# Editing a minibinder against a DUF3052 domain-containing protein

The target is a DUF3052 domain-containing protein.

Target sequence: MSTSASERDMQDSASTPLDFQRGQYVQEIGYDEDVDFDLRESIEEVLEEELADDDVDDVFDAIIMWWRADDPDLTDAIVDAQTTLSTGGIIWLLTPKPNRDGHIRPADISDAAPTAGMHVTSTVSAAPDWSGYRLVGKKNYG

Starting binder sequence: QPFFGPYHFDDEALEENGEYIEEDYYRYLQRRQQGELNEDQEYVYRFLRAAYYNYLQYRAAAAQ

All structures and binding outcomes here are computed predictions, not measurements.

## 1. Phe4 to Leu and Asp10 to Pro

Both edits fall in the binder's opening loop. Phe4 has no consistent partner, while Asp10 pairs backbones with target Thr123, rests against Val124 and hydrogen-bonds to the Ser125 backbone.

In the prediction, the pair seems to hurt binding badly, so the starting design remains the incumbent, the best so far. The mutant cannot be placed reliably on the target. Proline lacks a backbone NH and could disrupt the pairing, although the two edits are not tested separately.

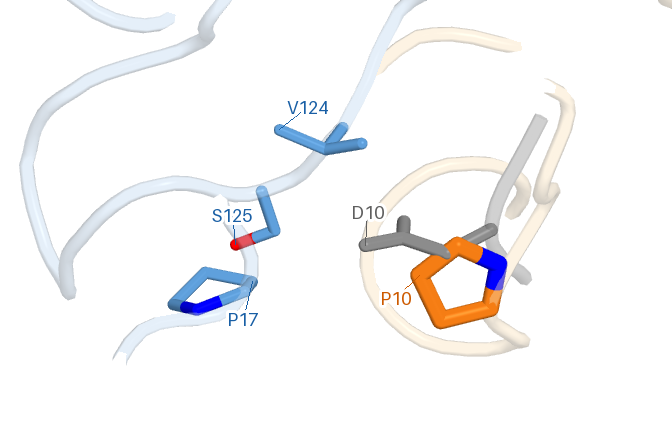
Asp10 to Pro, with the old side chain gray, the new one orange, and target Pro17, Val124 and Ser125 blue. Throughout, dashed lines are the polar contacts of just the one model drawn; the text counts only contacts that most of the models share.

## 2. Tyr20 to Glu

Binder Tyr20, in helix 1, lies against target Pro98, His103, Arg105 and Pro106.

The modelled interface after this edit is plausibly more stable, and Glu20 is carried forward. It keeps those neighbours while adding a hydrogen bond to His103 and a salt bridge with Arg105. An acid probably complements this basic patch better than a ring does, even though binder Tyr7 and Tyr28 lose hydrogen bonds elsewhere.

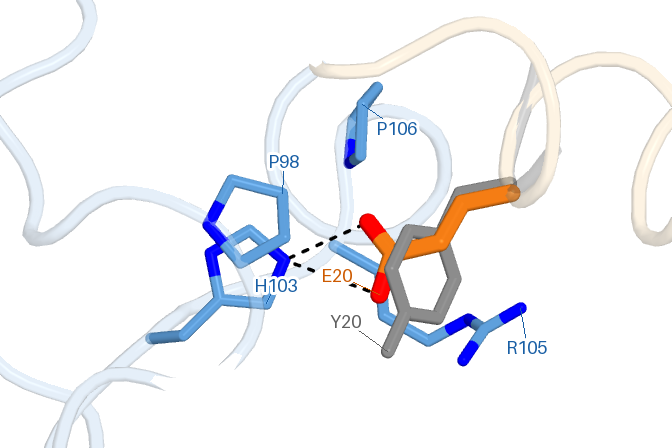
Tyr20 to Glu beside target Pro98, His103, Arg105 and Pro106.

## 3. Tyr7 to Phe

Tyr7, in the binder's loop, touches target Val120 and Thr121.

In this binder, removing the hydroxyl is not predicted to alter binding appreciably, and the incumbent stays. Phe7 contacts only Thr121, which suggests that the hydroxyl and the Val120 contact contribute little.

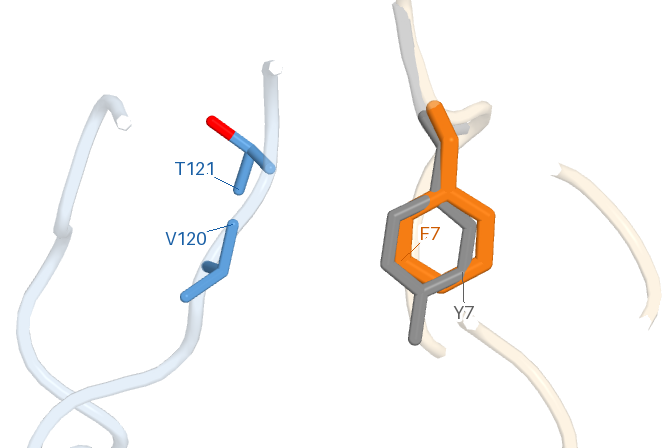
Tyr7 to Phe beside target Val120 and Thr121.

## 4. Asp24 to Glu

Binder Asp24, in helix 1, forms a salt bridge with target Arg105 and sits against Ala107.

As a result of the edit, much predicted affinity is lost, so Asp24 is kept. Glu24 still meets Ala107 but loses the bridge, and binder Asp10 no longer pairs with the backbone of target Thr123. Since the charge is unchanged, the extra length is the likely problem.

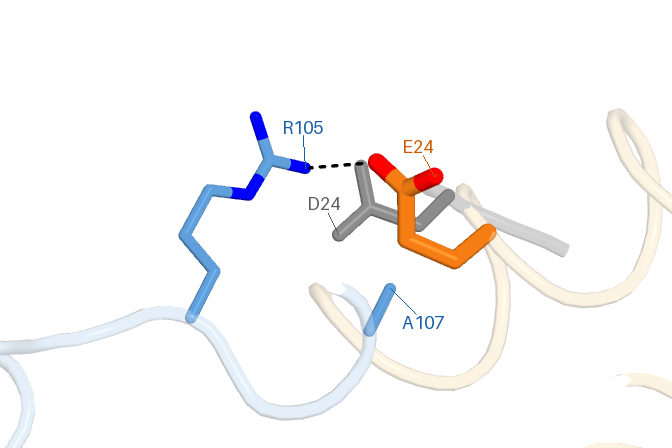
Asp24 to Glu beside target Arg105 and Ala107.

## 5. Asp24 to Gln

The same binder aspartate, partner of target Arg105 and Ala107, becomes a longer, neutral amide.

The edit appears highly detrimental to computed binding and is dropped. No dependable bound arrangement emerges, so there are no new contacts to read. Added length and lost charge may both contribute.

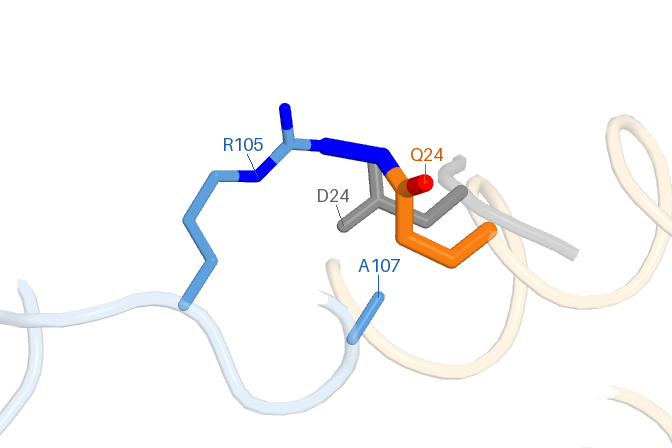
Asp24 to Gln beside target Arg105 and Ala107.

## 6. Glu16 to Asp

Binder Glu16, in helix 1, lies along target Lys97 and forms a salt bridge with it.

Against the target, the Asp16 form is predicted to perform better than the incumbent, and it takes over. Both the packing and the bridge persist, so the contacts do not explain the gain. Perhaps the shorter side chain gives up less freedom on binding.

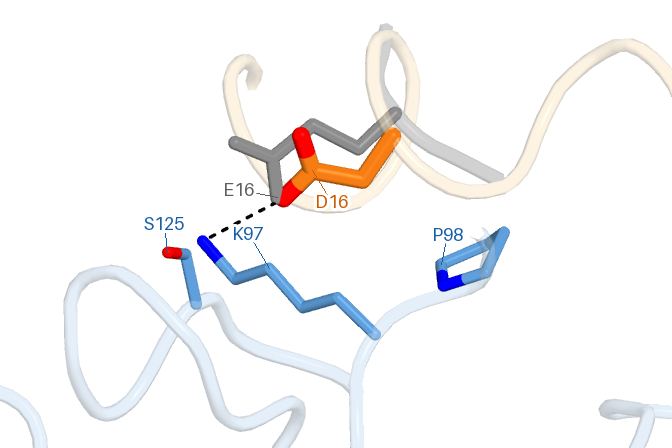
Glu16 to Asp near target Lys97, Pro98 and Ser125.

## 7. Tyr43 to His

Binder Tyr43, in helix 2, leans on target His119.

The edit seems to hurt predicted binding and is not kept. His43 touches both His119 and Tyr141 of the target, but binder Val44 and Phe47 lose contact with target Ala107 and Pro106, respectively. Helix 2 may sit less snugly as a result.

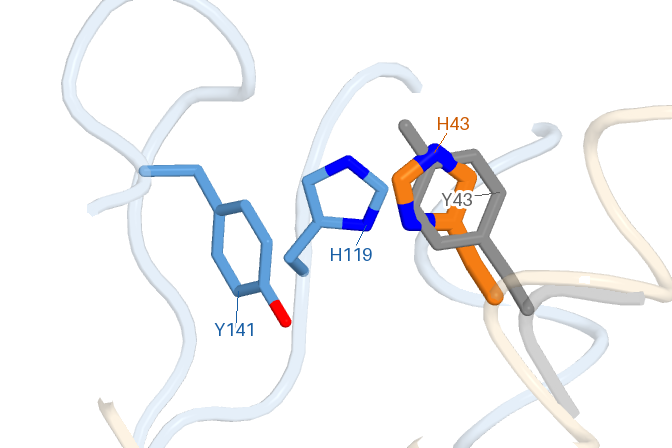
Tyr43 to His beside target His119 and Tyr141.

## 8. Asn17 to Gln

Binder Asn17, in helix 1, nestles against target Pro98 and Pro106.

The computed interface after this edit is plausibly far less stable, and Asn17 stays. Gln17 retains only Pro98, and the binder shifts: His8 loses its backbone bonds to target Thr121 and Thr123, while binder Gly5 pairs with Thr121 instead. The site probably has no room for a longer amide.

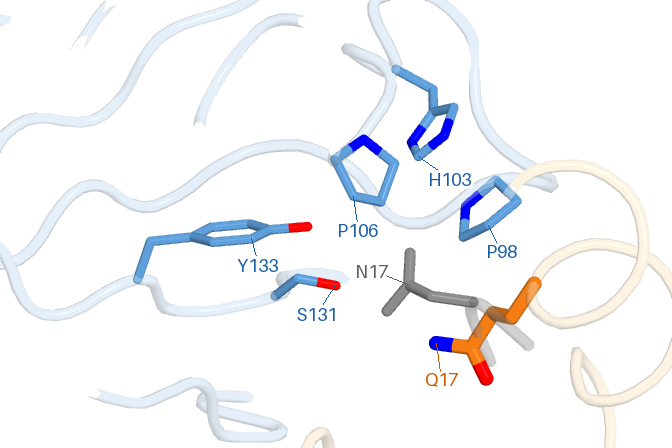
Asn17 to Gln among target Pro98, His103, Pro106, Ser131 and Tyr133.

## 9. Glu20 to Asn and Phe47 to Ile

Binder Glu20 bonds to target His103 and Arg105 and touches Pro106. Binder Phe47, in helix 2, covers target Pro106, Ser110 and Val120.

In this binder, the pair sharply reduces predicted binding, and neither edit is kept. The mutant has no trustworthy placement on the target. Losing the charge, the aromatic surface or both could be responsible.

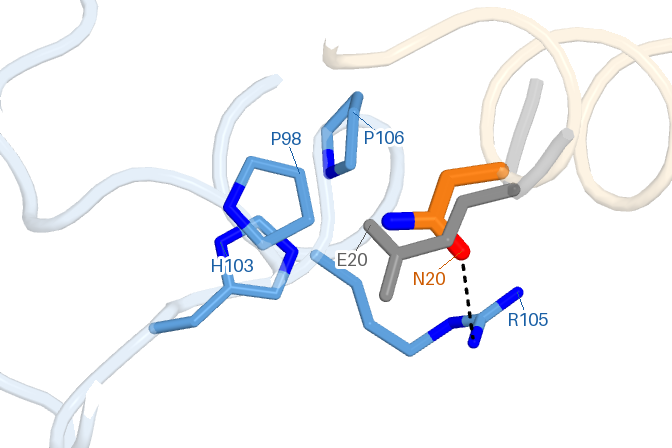
Glu20 to Asn near target Pro98, His103, Arg105 and Pro106.

## 10. Phe9 to Leu

Phe9, in the binder's loop, rests on target Thr123.

As a result of the edit, modelled affinity is lost, and Phe9 remains. Leu9 still touches Thr123, but target Ser122 now meets binder Tyr7 instead of His8. The phenyl ring may help position the loop along the target's strand.

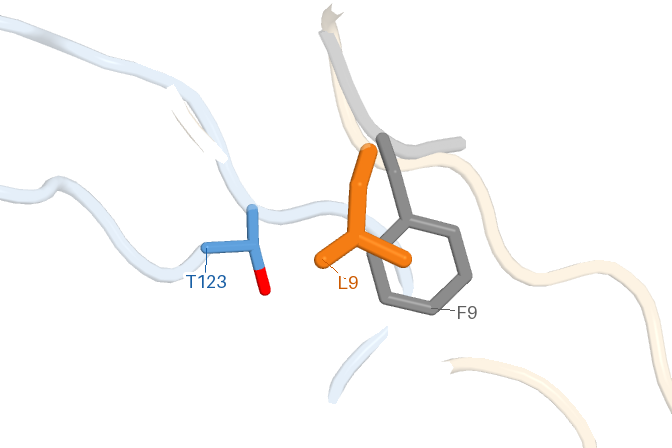
Phe9 to Leu beside target Thr123.

## 11. Leu48 to Tyr

Binder Leu48, in helix 2, contacts target Ala107.

The edit appears strongly detrimental to predicted binding and is discarded. Tyr48 hydrogen-bonds to the target backbone at Pro106 and Ala107 and presses on Pro106 and Ser110. However, binder Asn17 loses target Pro98, and binder Ile21 loses Pro106. The bulky ring probably crowds helix 1, at a cost the new hydrogen bonds cannot repay.

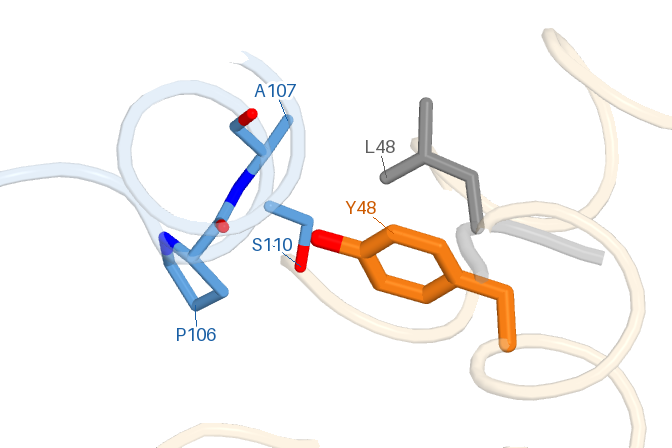
Leu48 to Tyr beside target Pro106, Ala107 and Ser110.

## 12. Asp40 to Asn and Tyr43 to Asp

In the binder's helix 2, Asp40 only grazes target Thr115, while Tyr43 lies against target His119.

This double mutant is predicted to perform better than the incumbent, and both edits are carried forward. Asn40 meets target Pro114, and Asp43 just brushes Pro114 and His119. The binder's N-terminus now engages: Gln1 and Phe3 contact target His119, and the Phe3 backbone hydrogen-bonds to target Tyr141. Removing the ring may make room for this segment, though this mutant alone cannot divide the credit.

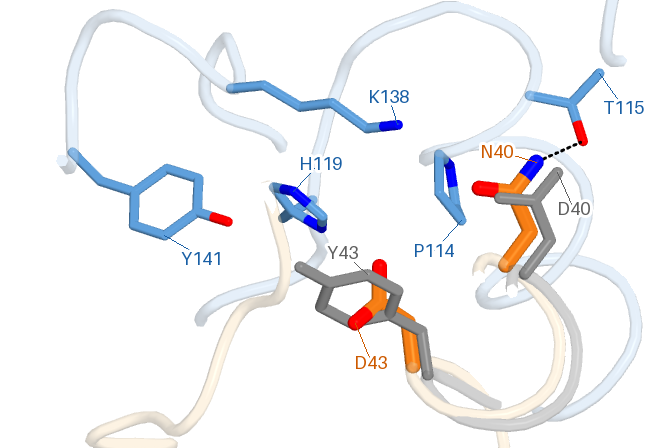
Tyr43 to Asp and Asp40 to Asn near target Pro114, Thr115, His119, Lys138 and Tyr141.

## 13. Glu20 to Trp

Binder Glu20 holds a hydrogen bond to target His103 and a salt bridge with Arg105.

Tryptophan seems to hurt modelled binding, so Glu20 stays. Trp20 spreads over target Pro98, His103 and Arg105 but makes neither polar bond. As with the original tyrosine, aromatic packing is apparently a poor substitute for charge pairing here.

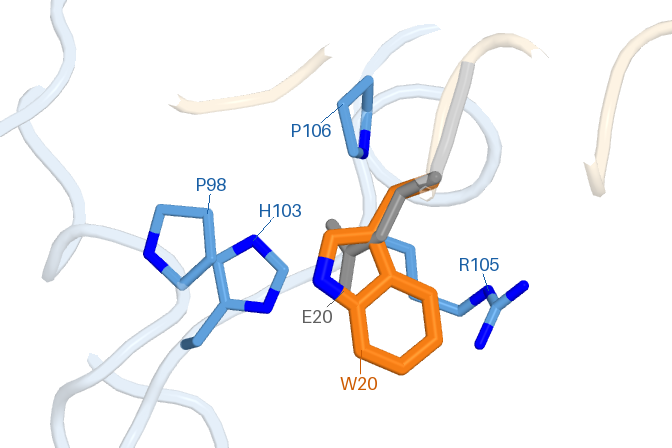
Glu20 to Trp beside target Pro98, His103, Arg105 and Pro106.

## 14. Glu20 to Asp and Asn40 to Asp

Binder Glu20 engages target His103 and Arg105, and binder Asn40 touches target Pro114.

The predicted interface after these edits is plausibly less stable, and the incumbent stands. Asp20 keeps both polar bonds, and Asp40 adds a salt bridge with target Lys138, yet binder Phe3 lets go of target Tyr141. The local contacts do not explain the decline, and either edit could be its cause.

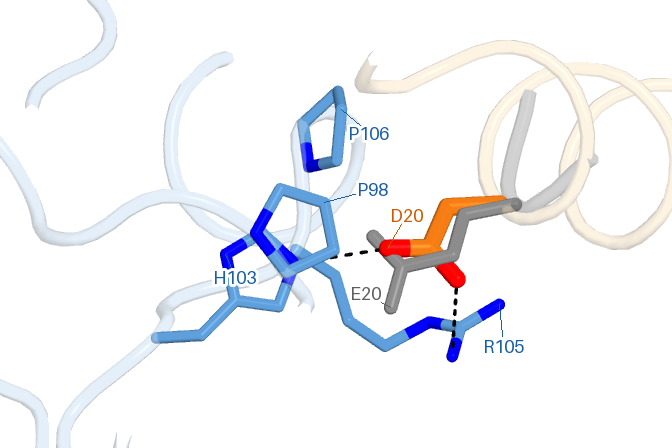
Glu20 to Asp near target Pro98, His103, Arg105 and Pro106.

## 15. Asn40 to Asp

Binder Asn40, resting on target Pro114, now changes alone.

As a result, computed affinity is essentially neither gained nor lost, and Asn40 stays. Asp40 keeps Pro114 and bridges to target Lys138, perhaps offsetting the backbone bonds that binder Gln1 and Phe3 lose to target Tyr141. This neutral result points to Tyr43 to Asp as the source of the gain in mutant 12, and to Glu20 to Asp as the likely liability in mutant 14.

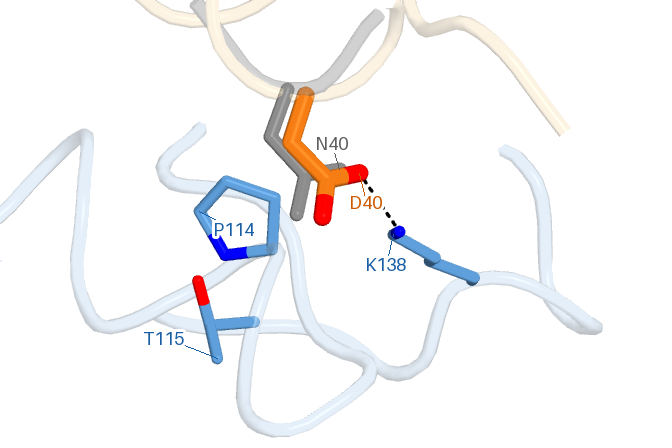
Asn40 to Asp near target Pro114, Thr115 and Lys138.

## 16. Phe9 to Tyr and Asp16 to Thr

Binder Phe9 sits on target Thr123, and binder Asp16 forms a salt bridge with target Lys97.

Together the edits appear very detrimental to predicted binding, and both are dropped. Tyr9 keeps Thr123, while Thr16 touches target Lys97 and Pro98 without the bridge. Binder Gln1 also loses its bonds to target His119 and Tyr141. The missing charge is a reasonable suspect, but the added hydroxyl at position 9 may matter too.

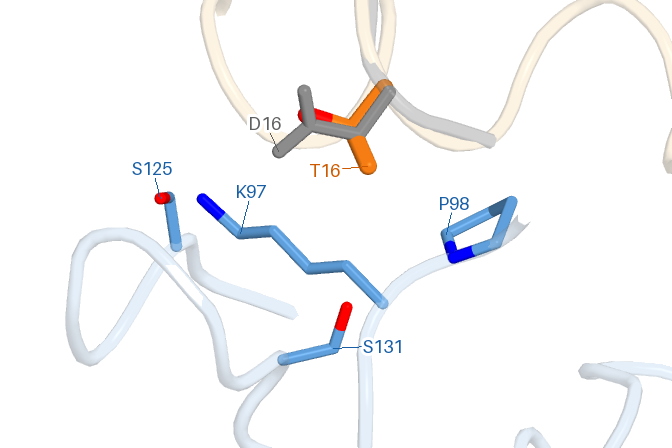
Asp16 to Thr near target Lys97, Pro98, Ser125 and Ser131.

## 17. Asp24 to Glu

This edit returns in a binder that now carries Asp16, Asn40 and Asp43. Asp24 still bridges to target Arg105 and touches Ala107.

The Glu24 form is predicted to perform far worse than the incumbent and is set aside. This time it keeps the bridge, but binder Glu20 loses its own to the same arginine. The longer acid probably disturbs the geometry that lets several acids share Arg105.

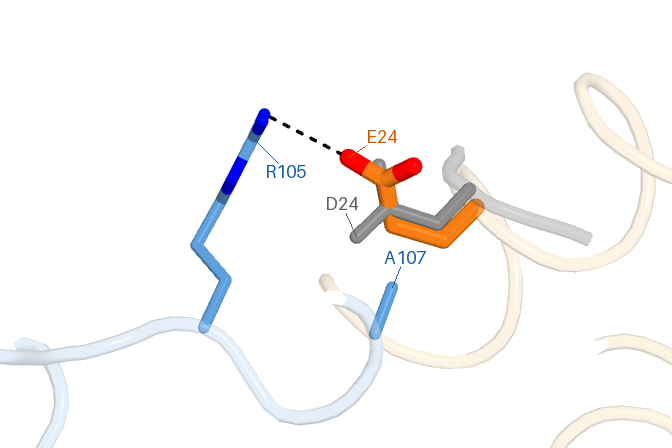
Asp24 to Glu with target Arg105 and Ala107.

## 18. Asp24 to Asn

Binder Asp24, next to target Arg105 and Ala107, loses its charge while keeping about the same size.

In this binder, the edit reduces expected binding, and Asp24 is retained. Asn24 touches Ala107 and hydrogen-bonds to target Ser110, but the salt bridge disappears, the binder shifts and N-terminal contacts are lost. The penalty is milder than for Glu or Gln, suggesting that charge matters here and length matters more.

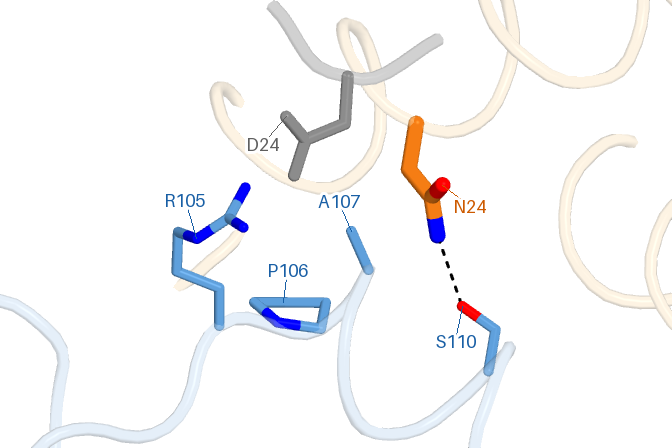
Asp24 to Asn near target Arg105, Pro106, Ala107 and Ser110.

## The final design

The best design overall is mutant 12, which carries Glu16 to Asp, Tyr20 to Glu, Asp40 to Asn and Tyr43 to Asp. It is predicted to bind far better than the start, and its interface is modelled with confidence.

Final binder sequence: QPFFGPYHFDDEALEDNGEEIEEDYYRYLQRRQQGELNENQEDVYRFLRAAYYNYLQYRAAAAQ

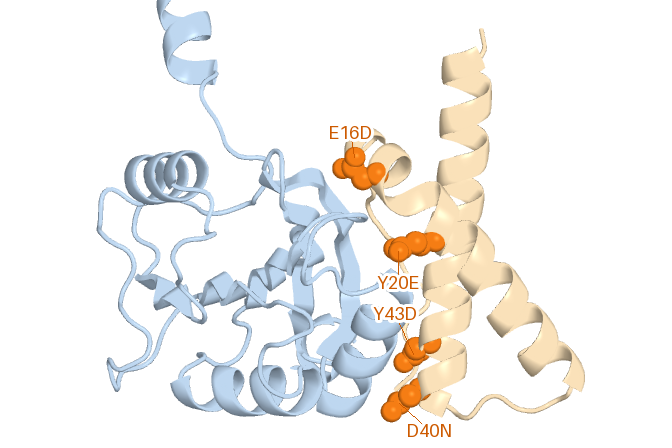
The final complex, with the target pale blue, the binder pale orange and side chains that differ from the start as orange spheres.

## What this target wants from a binder

The predictions favor acids of well-matched length along the binder's helix 1. Glu12 and Asp16 pair with target Lys97, while Glu20, Glu23 and Asp24 gather around target Arg105. Positions 16 and 24 prefer the short aspartate, whereas position 20 prefers glutamate over aromatic rings and, probably, over aspartate.

They also favor a loop that pairs with the target's strand, through the backbones of binder His8 and Asp10 against target Thr121 and Thr123. Binder position 9 does better with Phe than Leu, while position 7 accepts Tyr or Phe. Around target Pro106 and Ala107, the favored binder fits a compact Asn17 and the hydrophobic Ile21, Phe47 and Leu48. At binder position 43, Asp outperforms Tyr and His, possibly by letting the N-terminus reach target His119 and Tyr141. Position 40 takes either Asn or Asp.

The predictions argue against longer side chains at binder positions 17 and 24, a bulky ring at 48, neutralizing the acids at 20 and 24, and probably proline at 10. A new hydrogen bond or salt bridge is not enough by itself, since it can come at the expense of contacts elsewhere.